# Designing a minibinder for a YugN-like family protein

The target is a YugN-like family protein from Bacillales.

Target sequence: MKFEQFGIENKEMKFGLLETIMAHHRFVREGQWDYERAMYDMKYEKQSTGEVFYLRIPVYAIQGEIEDRQAVVRMLTPLLGKHYYPHGVEYDEEFPPEIVKDCERRLTALLETLEK

Starting binder: SGSVDLEEFMDMLIFFPELARDAKKVLREMKRKGRKRITLEEIYELLKRRWERPGGVKSAEYMIRIVRKHYGDDPELRRIIPVAERIKRELEQ

The two are predicted to dock like this:
């Protein structure tokens, strides 16, 4: 599922500032798999089913490299995916409405911070 | 024999976070060395190592389904399907 309507896509800022903002909004960056890509994740566990979902915000370095706080990064479209551990994540599904609503609330709050 | 675009392979890993985690160091080193392509045999080794355990056949089936669904018309990434099928057959023996 993509969240194209929350104004997150194409926001640009220094990596150091993004790290502070995303940590404040409780997103986790477990690491990066190259110098140009990072992923910020929010985990959801549905207690009744044991299903696991991730709200994921990919970012891409447009100047410099992700490890540098002075790098300039661009935010990509936020994604909601279902984790089929240990196989992979699927994004093209229907998701629990309560999880979708919480994602929308968090993205709205995040956008408010990004626009300050 | 054969290879796929390294950047496209890395972009596809949004569907495969466990593989991305396990391959992170190798893929970063490939990029640091200026490589533009990853060979099908390098992909085979990454997948085989990960799927040589209980549930590996199901993981191979999952990757085949995802690549067909999202990359079936991609002339580069569709080439991963035969690699995953080869590993699936080996694990089923």
């Amino acid at each position: 599922m993509k969240f194209e309507q929350f104004g997150i896509e194409n926001k640009e800022m220094k990596f150091g500032l993004l790290e502070t903002i995303m940590a404040h909004h409780r997103f986790v960056r477990e690491g990066q798999w190259d110098y140009e890509r990072a992923m910020y994740d929010m985990k959801y566990e549905k207690q009744s089913t044991g299903e696991v979902f991730y709200l994921r915000i990919p970012v891409y370095a447009i100047q410099g490299e992700i490890e540098d706080r002075q790098a300039v990064v661009r935010m990509l479209t936020p994604l909601l995916g279902k984790h089929y551990y240990p196989h992979g994540v699927e994004y093209d599904e229907e998701f629990p409405p309560e999880i979708v609503k919480d994602c929308e609330r968090r993205l709205t709050a995040l956008l408010e911070t990004l626009e300050k | 024999s054969g290879s796929v675009d390294l950047e496209e392979f890395m972009d596809m890993l949004i569907f495969f976070p466990e593989l991305a985690r396990d391959a992170k160091k190798v893929l970063r080193e490939m990029k640091r060395k200026g490589r533009k392509r990853i060979t099908l045999e390098e992909i085979y080794e990454l997948l085989k190592r990960r799927w040589e355990r209980p549930g590996g056949v199901k993981s191979a089936e999952y990757m085949i389904r995802i690549v067909r669904k999202h990359y079936g018309d991609d002339p580069e990434l569709r080439r991963i399907i035969p690699v995953a099928e080869r590993i699936k057959r080996e694990l089923e023996q």

The structures and binding effects here are model predictions, so experiments might show something different.

## 1. K31L

What does K31L, in helix 2, do to the starting binder?

Prediction: The modelled interaction gets weaker. K31 forms salt bridges with target D34 and E36, whereas leucine only rests against D34. Binder E7 also loses its bridge to target R37. This acidic loop probably favors a positive partner. Only variants that improve on the working design are carried forward, so K31 stays.

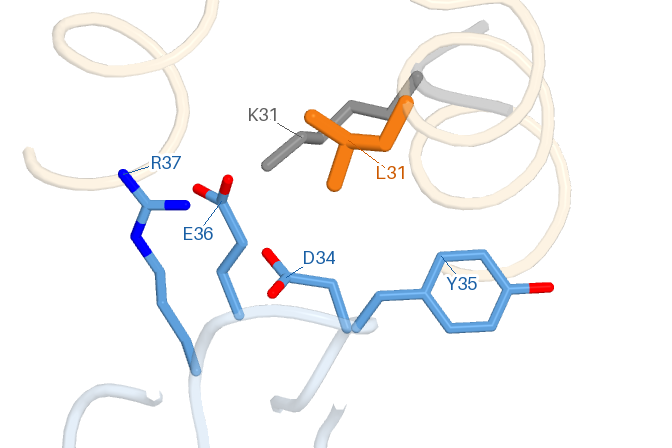
K31L beside target D34, Y35, E36 and R37, with the old side chain gray, the new one orange and target residues blue. These views use one predicted model apiece and draw its polar contacts as dashes; the text counts only contacts that most of the models share.

## 2. K58R

How does the binder respond to K58R in helix 4?

Prediction: The modelled interaction is about the same. Lysine lies against target H87, while arginine keeps the charge but only grazes it, suggesting that this contact matters little.

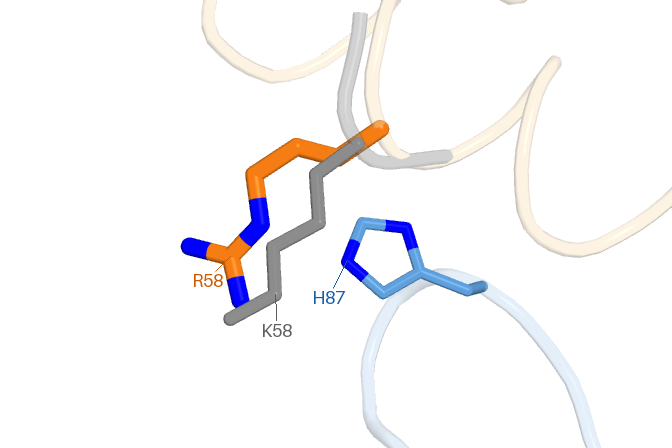
K58R near target H87.

## 3. I14M

What follows from I14M in the binder's helix 1?

Prediction: Modelled strength hardly changes. Methionine keeps the backbone-mediated hydrogen bonds with target R56 and Y91 and the packing against L79 and Y91, but loses contact with M39. Either hydrophobic side chain seems to suit this patch, and I14 stays.

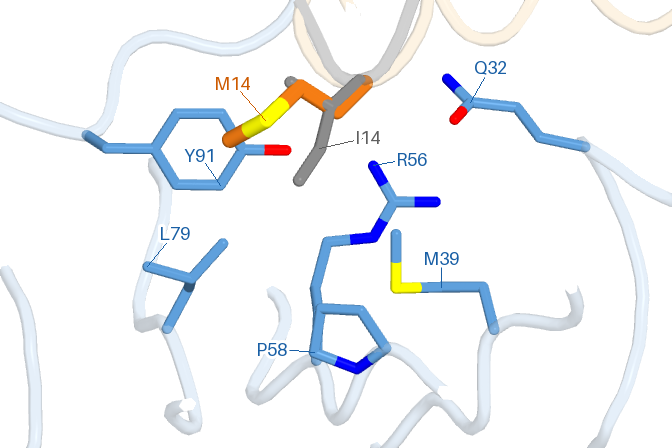
I14M among target M39, R56, L79 and Y91.

## 4. F15L and R50Q

What if the binder takes F15L in helix 1 and R50Q in helix 3?

Prediction: The modelled interaction becomes much weaker. In the working design, F15 leans on target Y91 and shares a backbone hydrogen bond with V89, while binder R50 brushes target P86. The variant cannot be placed reliably on the target, so its contacts cannot show which swap is responsible.

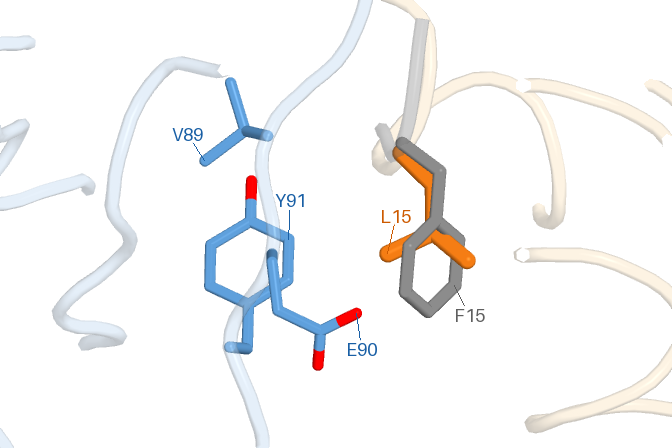
F15L with target V89, E90 and Y91.

## 5. K31Y

How does the binder fare with K31Y in helix 2?

Prediction: This swap weakens the modelled interaction. Tyrosine touches target E36 and hydrogen-bonds to it, but the salt bridges to D34 and E36 are gone. As with leucine, the missing positive charge is the likely cost.

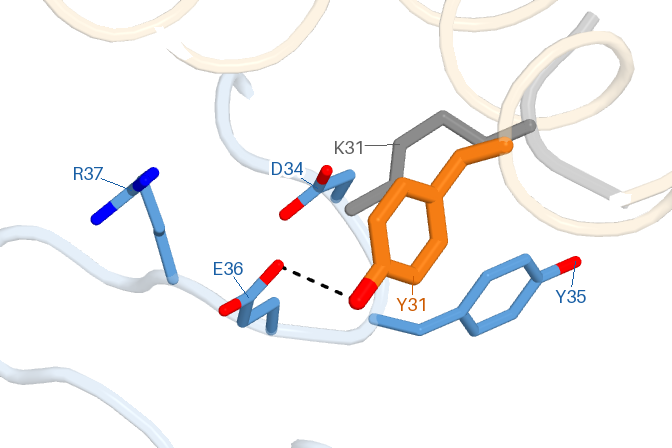
K31Y beside target D34, Y35, E36 and R37.

## 6. M10L and K24S

What comes of pairing M10L in the binder's helix 1 with K24S in helix 2?

Prediction: The modelled interaction gets stronger, and both swaps enter the working design. L10 retains methionine's contacts with target W33 and D34, adding packing against R37 and a backbone hydrogen bond with W33. S24 still meets target W33 but gives up lysine's packing against Q32, whose backbone now hydrogen-bonds to binder R28. Branched leucine may fit this loop more snugly, though this variant cannot separate the swaps.

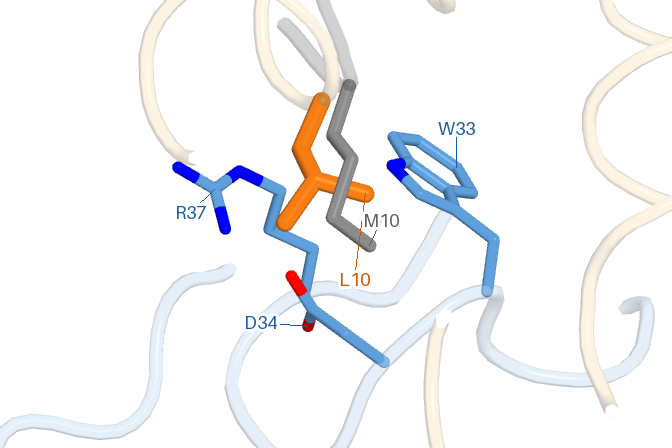
M10L with target W33, D34 and R37.

## 7. F15L and R53L

What happens when F15L is combined with R53L, in a binder loop?

Prediction: The result is a weaker modelled interaction. L15 preserves the backbone bond to target V89 and the contact with Y91, and binder position 53 has no lasting target contact before or after. Binder E7 loses its backbone hydrogen bond with target R37, but contacts at the swapped positions do not explain the decline.

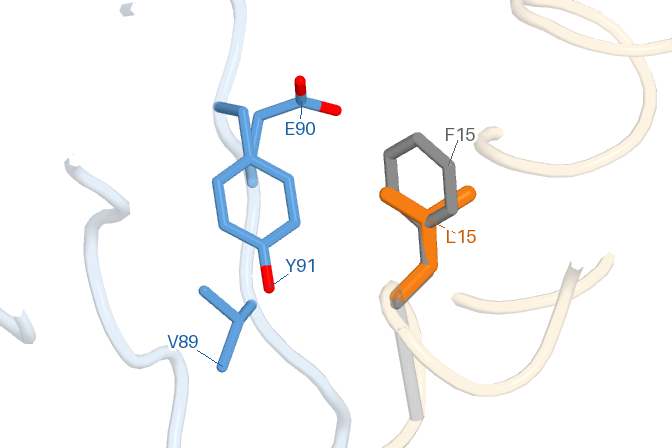
F15L near target V89, E90 and Y91.

## 8. P17S

What is the effect of P17S in the binder's helix 2?

Prediction: The modelled interaction weakens sharply. Proline sits against target V89, and with serine no dependable binding arrangement emerges. The proline ring may supply both a nonpolar contact and a backbone restraint that positions its neighbors.

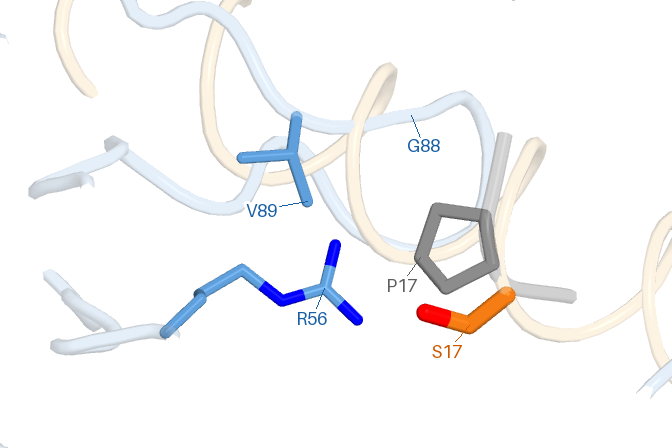
P17S, with the variant laid onto the earlier design's pose, near target R56, G88 and V89.

## 9. R21H and Y62Q

How do R21H in helix 2 and Y62Q in helix 4 affect the binder?

Prediction: Together they make the modelled interaction much weaker. R21's salt bridge with target E30 dwindles to a faint histidine contact. Y62 covers target Y84, H87 and G88, whereas glutamine retains packing only with H87 and hydrogen-bonds to the backbone of Y85 and H87.

Elsewhere, binder E18 slips off target Y85 and P86, and binder R32 gains a salt bridge to target E65. The new polar contacts apparently cannot replace what is lost, but either swap could be the cause.

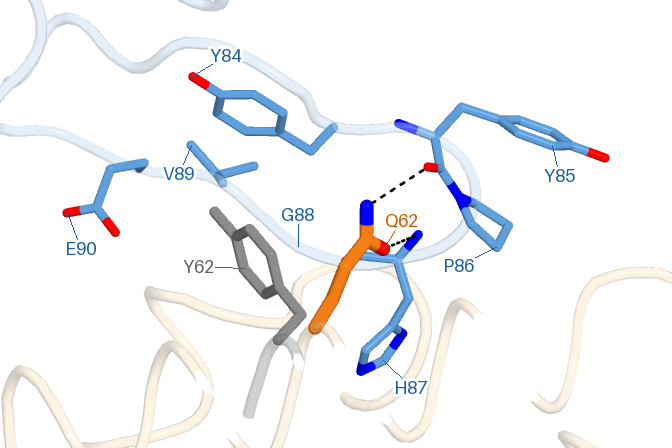
Y62Q beside the target stretch from Y84 to E90.

## 10. E7R and S59N

Where do E7R in helix 1 and S59N in helix 4 leave the binder?

Prediction: Its modelled interaction is far weaker. E7 pairs with target R37 while lying near the like-charged E36. Arginine reverses this, pairing with E36 and facing R37's positive charge, and loses the backbone hydrogen bond to R37. N59 still hydrogen-bonds to target H87 but lacks serine's packing and backbone bond there. Binder L10 and L13 also lose their packing against target W33, so the disruption appears widespread and cannot be assigned to one swap.

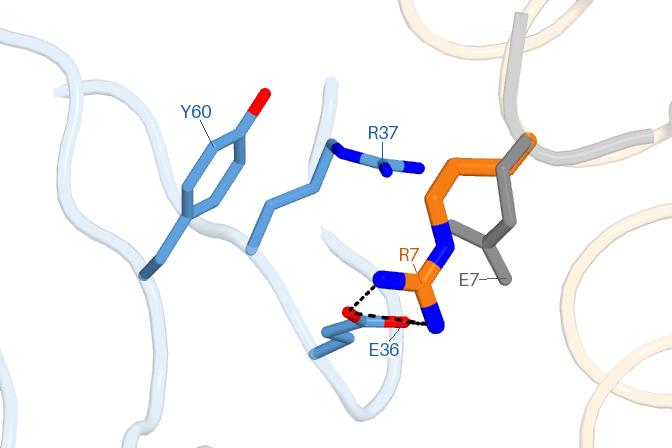
E7R with target E36, R37 and Y60.

## 11. F15Q

What does F15Q alone do in the binder's helix 1?

Prediction: It makes the modelled interaction weaker. Glutamine keeps the backbone bond to target V89 and still meets Y91, so the contacts offer no clear explanation. An aromatic ring may partner Y91 better, which would also fit the variants containing F15L.

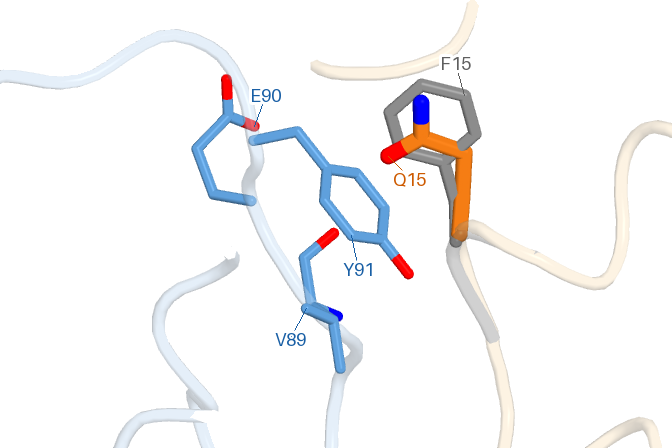
F15Q beside target V89, E90 and Y91.

## 12. A20S and D22E

What results from A20S and D22E, both in the binder's helix 2?

Prediction: A much weaker modelled interaction results. A20 nestles against target W33, whereas serine merely skims Q32. Binder L13 also loses contact with W33, although binder R28 gains a hydrogen bond to that residue's backbone. Neither D22 nor E22 steadily contacts the target. A polar hydroxyl may be unwelcome beside the tryptophan ring, but an indirect effect of D22E remains possible.

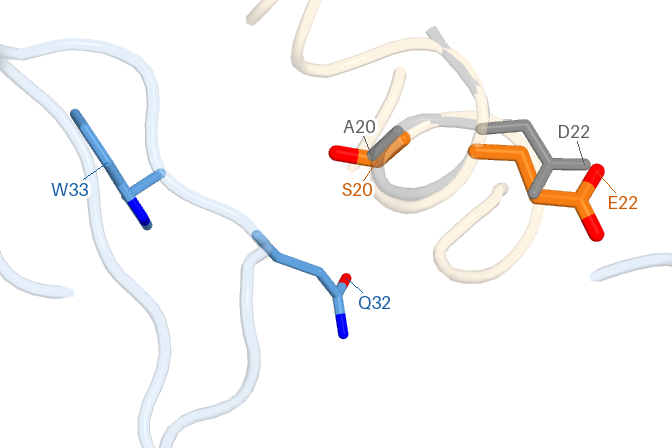
A20S and D22E, with target Q32 and W33.

## 13. K58E

Does reversing a charge with K58E, in the binder's helix 4, matter?

Prediction: The modelled interaction holds roughly steady. Lysine now makes only glancing contact with target H87, as does glutamate. Together with K58R, this suggests that the position is indifferent to charge. K58 stays.

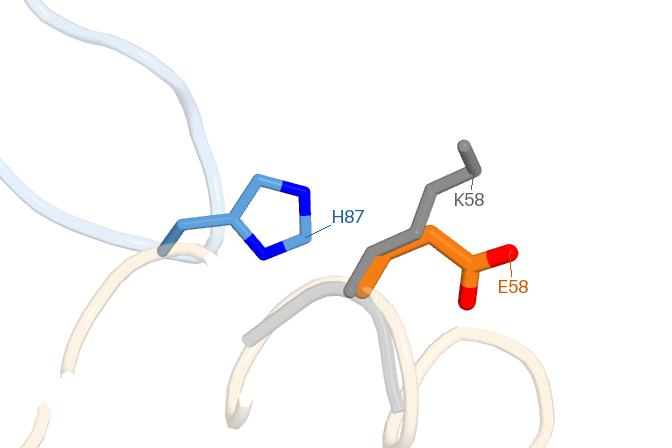
K58E near target H87.

## 14. Y62F

What happens when Y62F removes a hydroxyl from the binder's helix 4?

Prediction: The modelled interaction grows stronger, and F62 joins the working design. Phenylalanine keeps tyrosine's contacts with target Y84, H87 and G88 and also reaches V89, while binder I66 now lies against target E90. Without the hydroxyl, the ring probably settles more closely onto this surface.

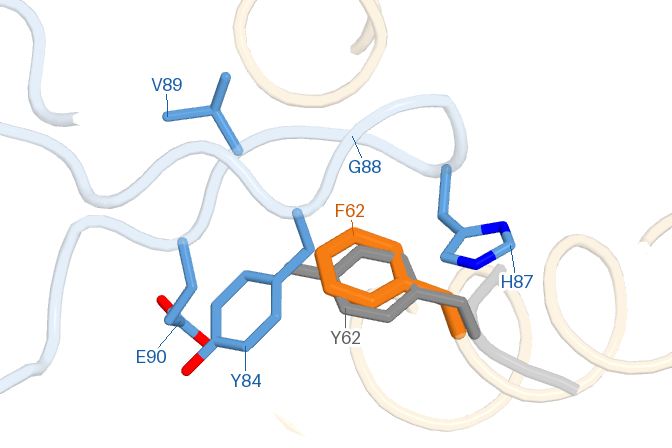
Y62F with target Y84, H87, G88, V89 and E90.

## 15. S24K

What if S24K restores the original lysine in the binder's helix 2?

Prediction: The modelled interaction is essentially unchanged, so S24 stays. Serine now only brushes target Q32 and W33. Lysine rests against W33, and binder R28 gains a hydrogen bond to the backbone of target D34. This neutral reversal suggests that M10L supplied most of the gain in variant 6.

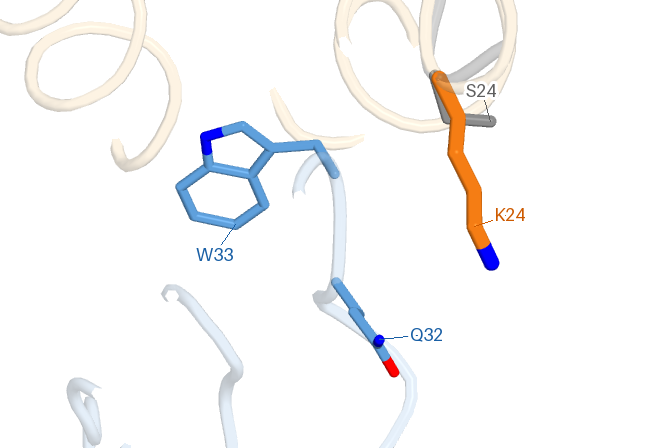
S24K beside target Q32 and W33.

## 16. E18Q and F62N

How does the binder fare with E18Q in helix 2 and F62N in helix 4?

Prediction: The pair weakens the modelled interaction. E18 hydrogen-bonds to target H83 and lies along Y85 and P86, while glutamine touches H87 instead. N62 trades the ring's broad packing for hydrogen bonds to the backbone of target Y85 and H87. Binder R50 and S59 lose backbone bonds with target P86 and H87, respectively, though some contacts form elsewhere. The resemblance to variant 9 hints that this surface prefers an aromatic partner, but neither variant isolates position 62.

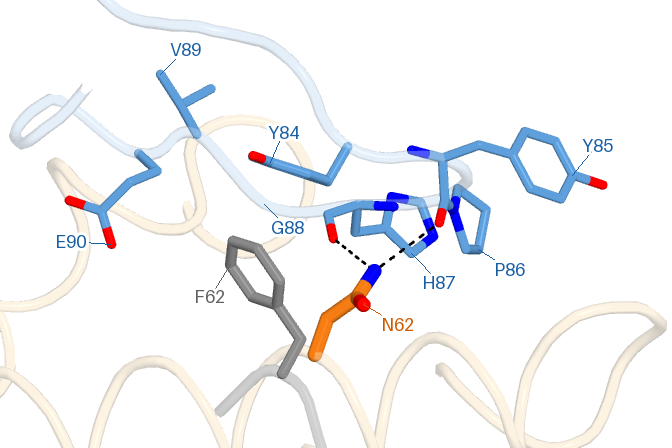
F62N beside the target stretch from Y84 to E90.

## The resulting design

The best design is variant 14, which carries M10L, K24S and Y62F. Its modelled interaction is much stronger than the starting binder's, and its interface is predicted with confidence.

Final binder: SGSVDLEEFLDMLIFFPELARDASKVLREMKRKGRKRITLEEIYELLKRRWERPGGVKSAEFMIRIVRKHYGDDPELRRIIPVAERIKRELEQ

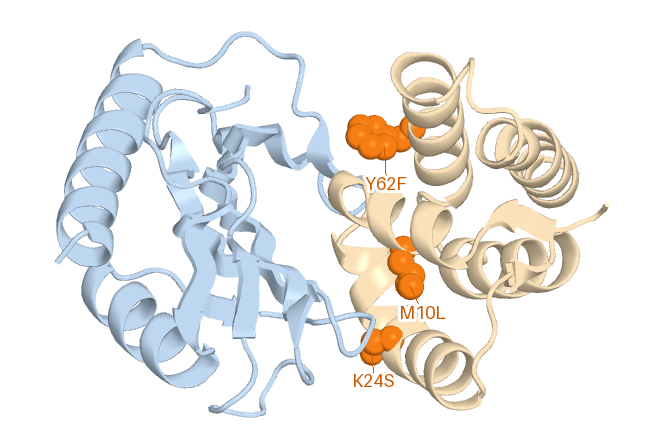
The final complex, with the target pale blue, the binder pale orange and the side chains changed by M10L, K24S and Y62F as orange spheres.

## What this target wants from a binder

The predictions favor close nonpolar packing in two regions. Around target W33, binder L10, L13 and the small A20 provide it. Along target Y84 to Y91, the preferred binder residues are phenylalanine at 15 and 62, proline at 17 and a hydrophobic side chain at 14.

Among polar contacts, they favor a positive charge at binder position 31, facing target D34 and E36. Binder E7, E18, R21 and S59, which meet target R37, H83, E30 and H87 respectively, also look worth keeping, although that evidence comes from paired swaps. Binder positions 24 and 58 tolerate the alternatives tried.

The predictions argue against neutralizing binder K31, replacing P17 with serine, or putting polar side chains at 15 and, less certainly, at 20 and 62, even where they offer new hydrogen bonds.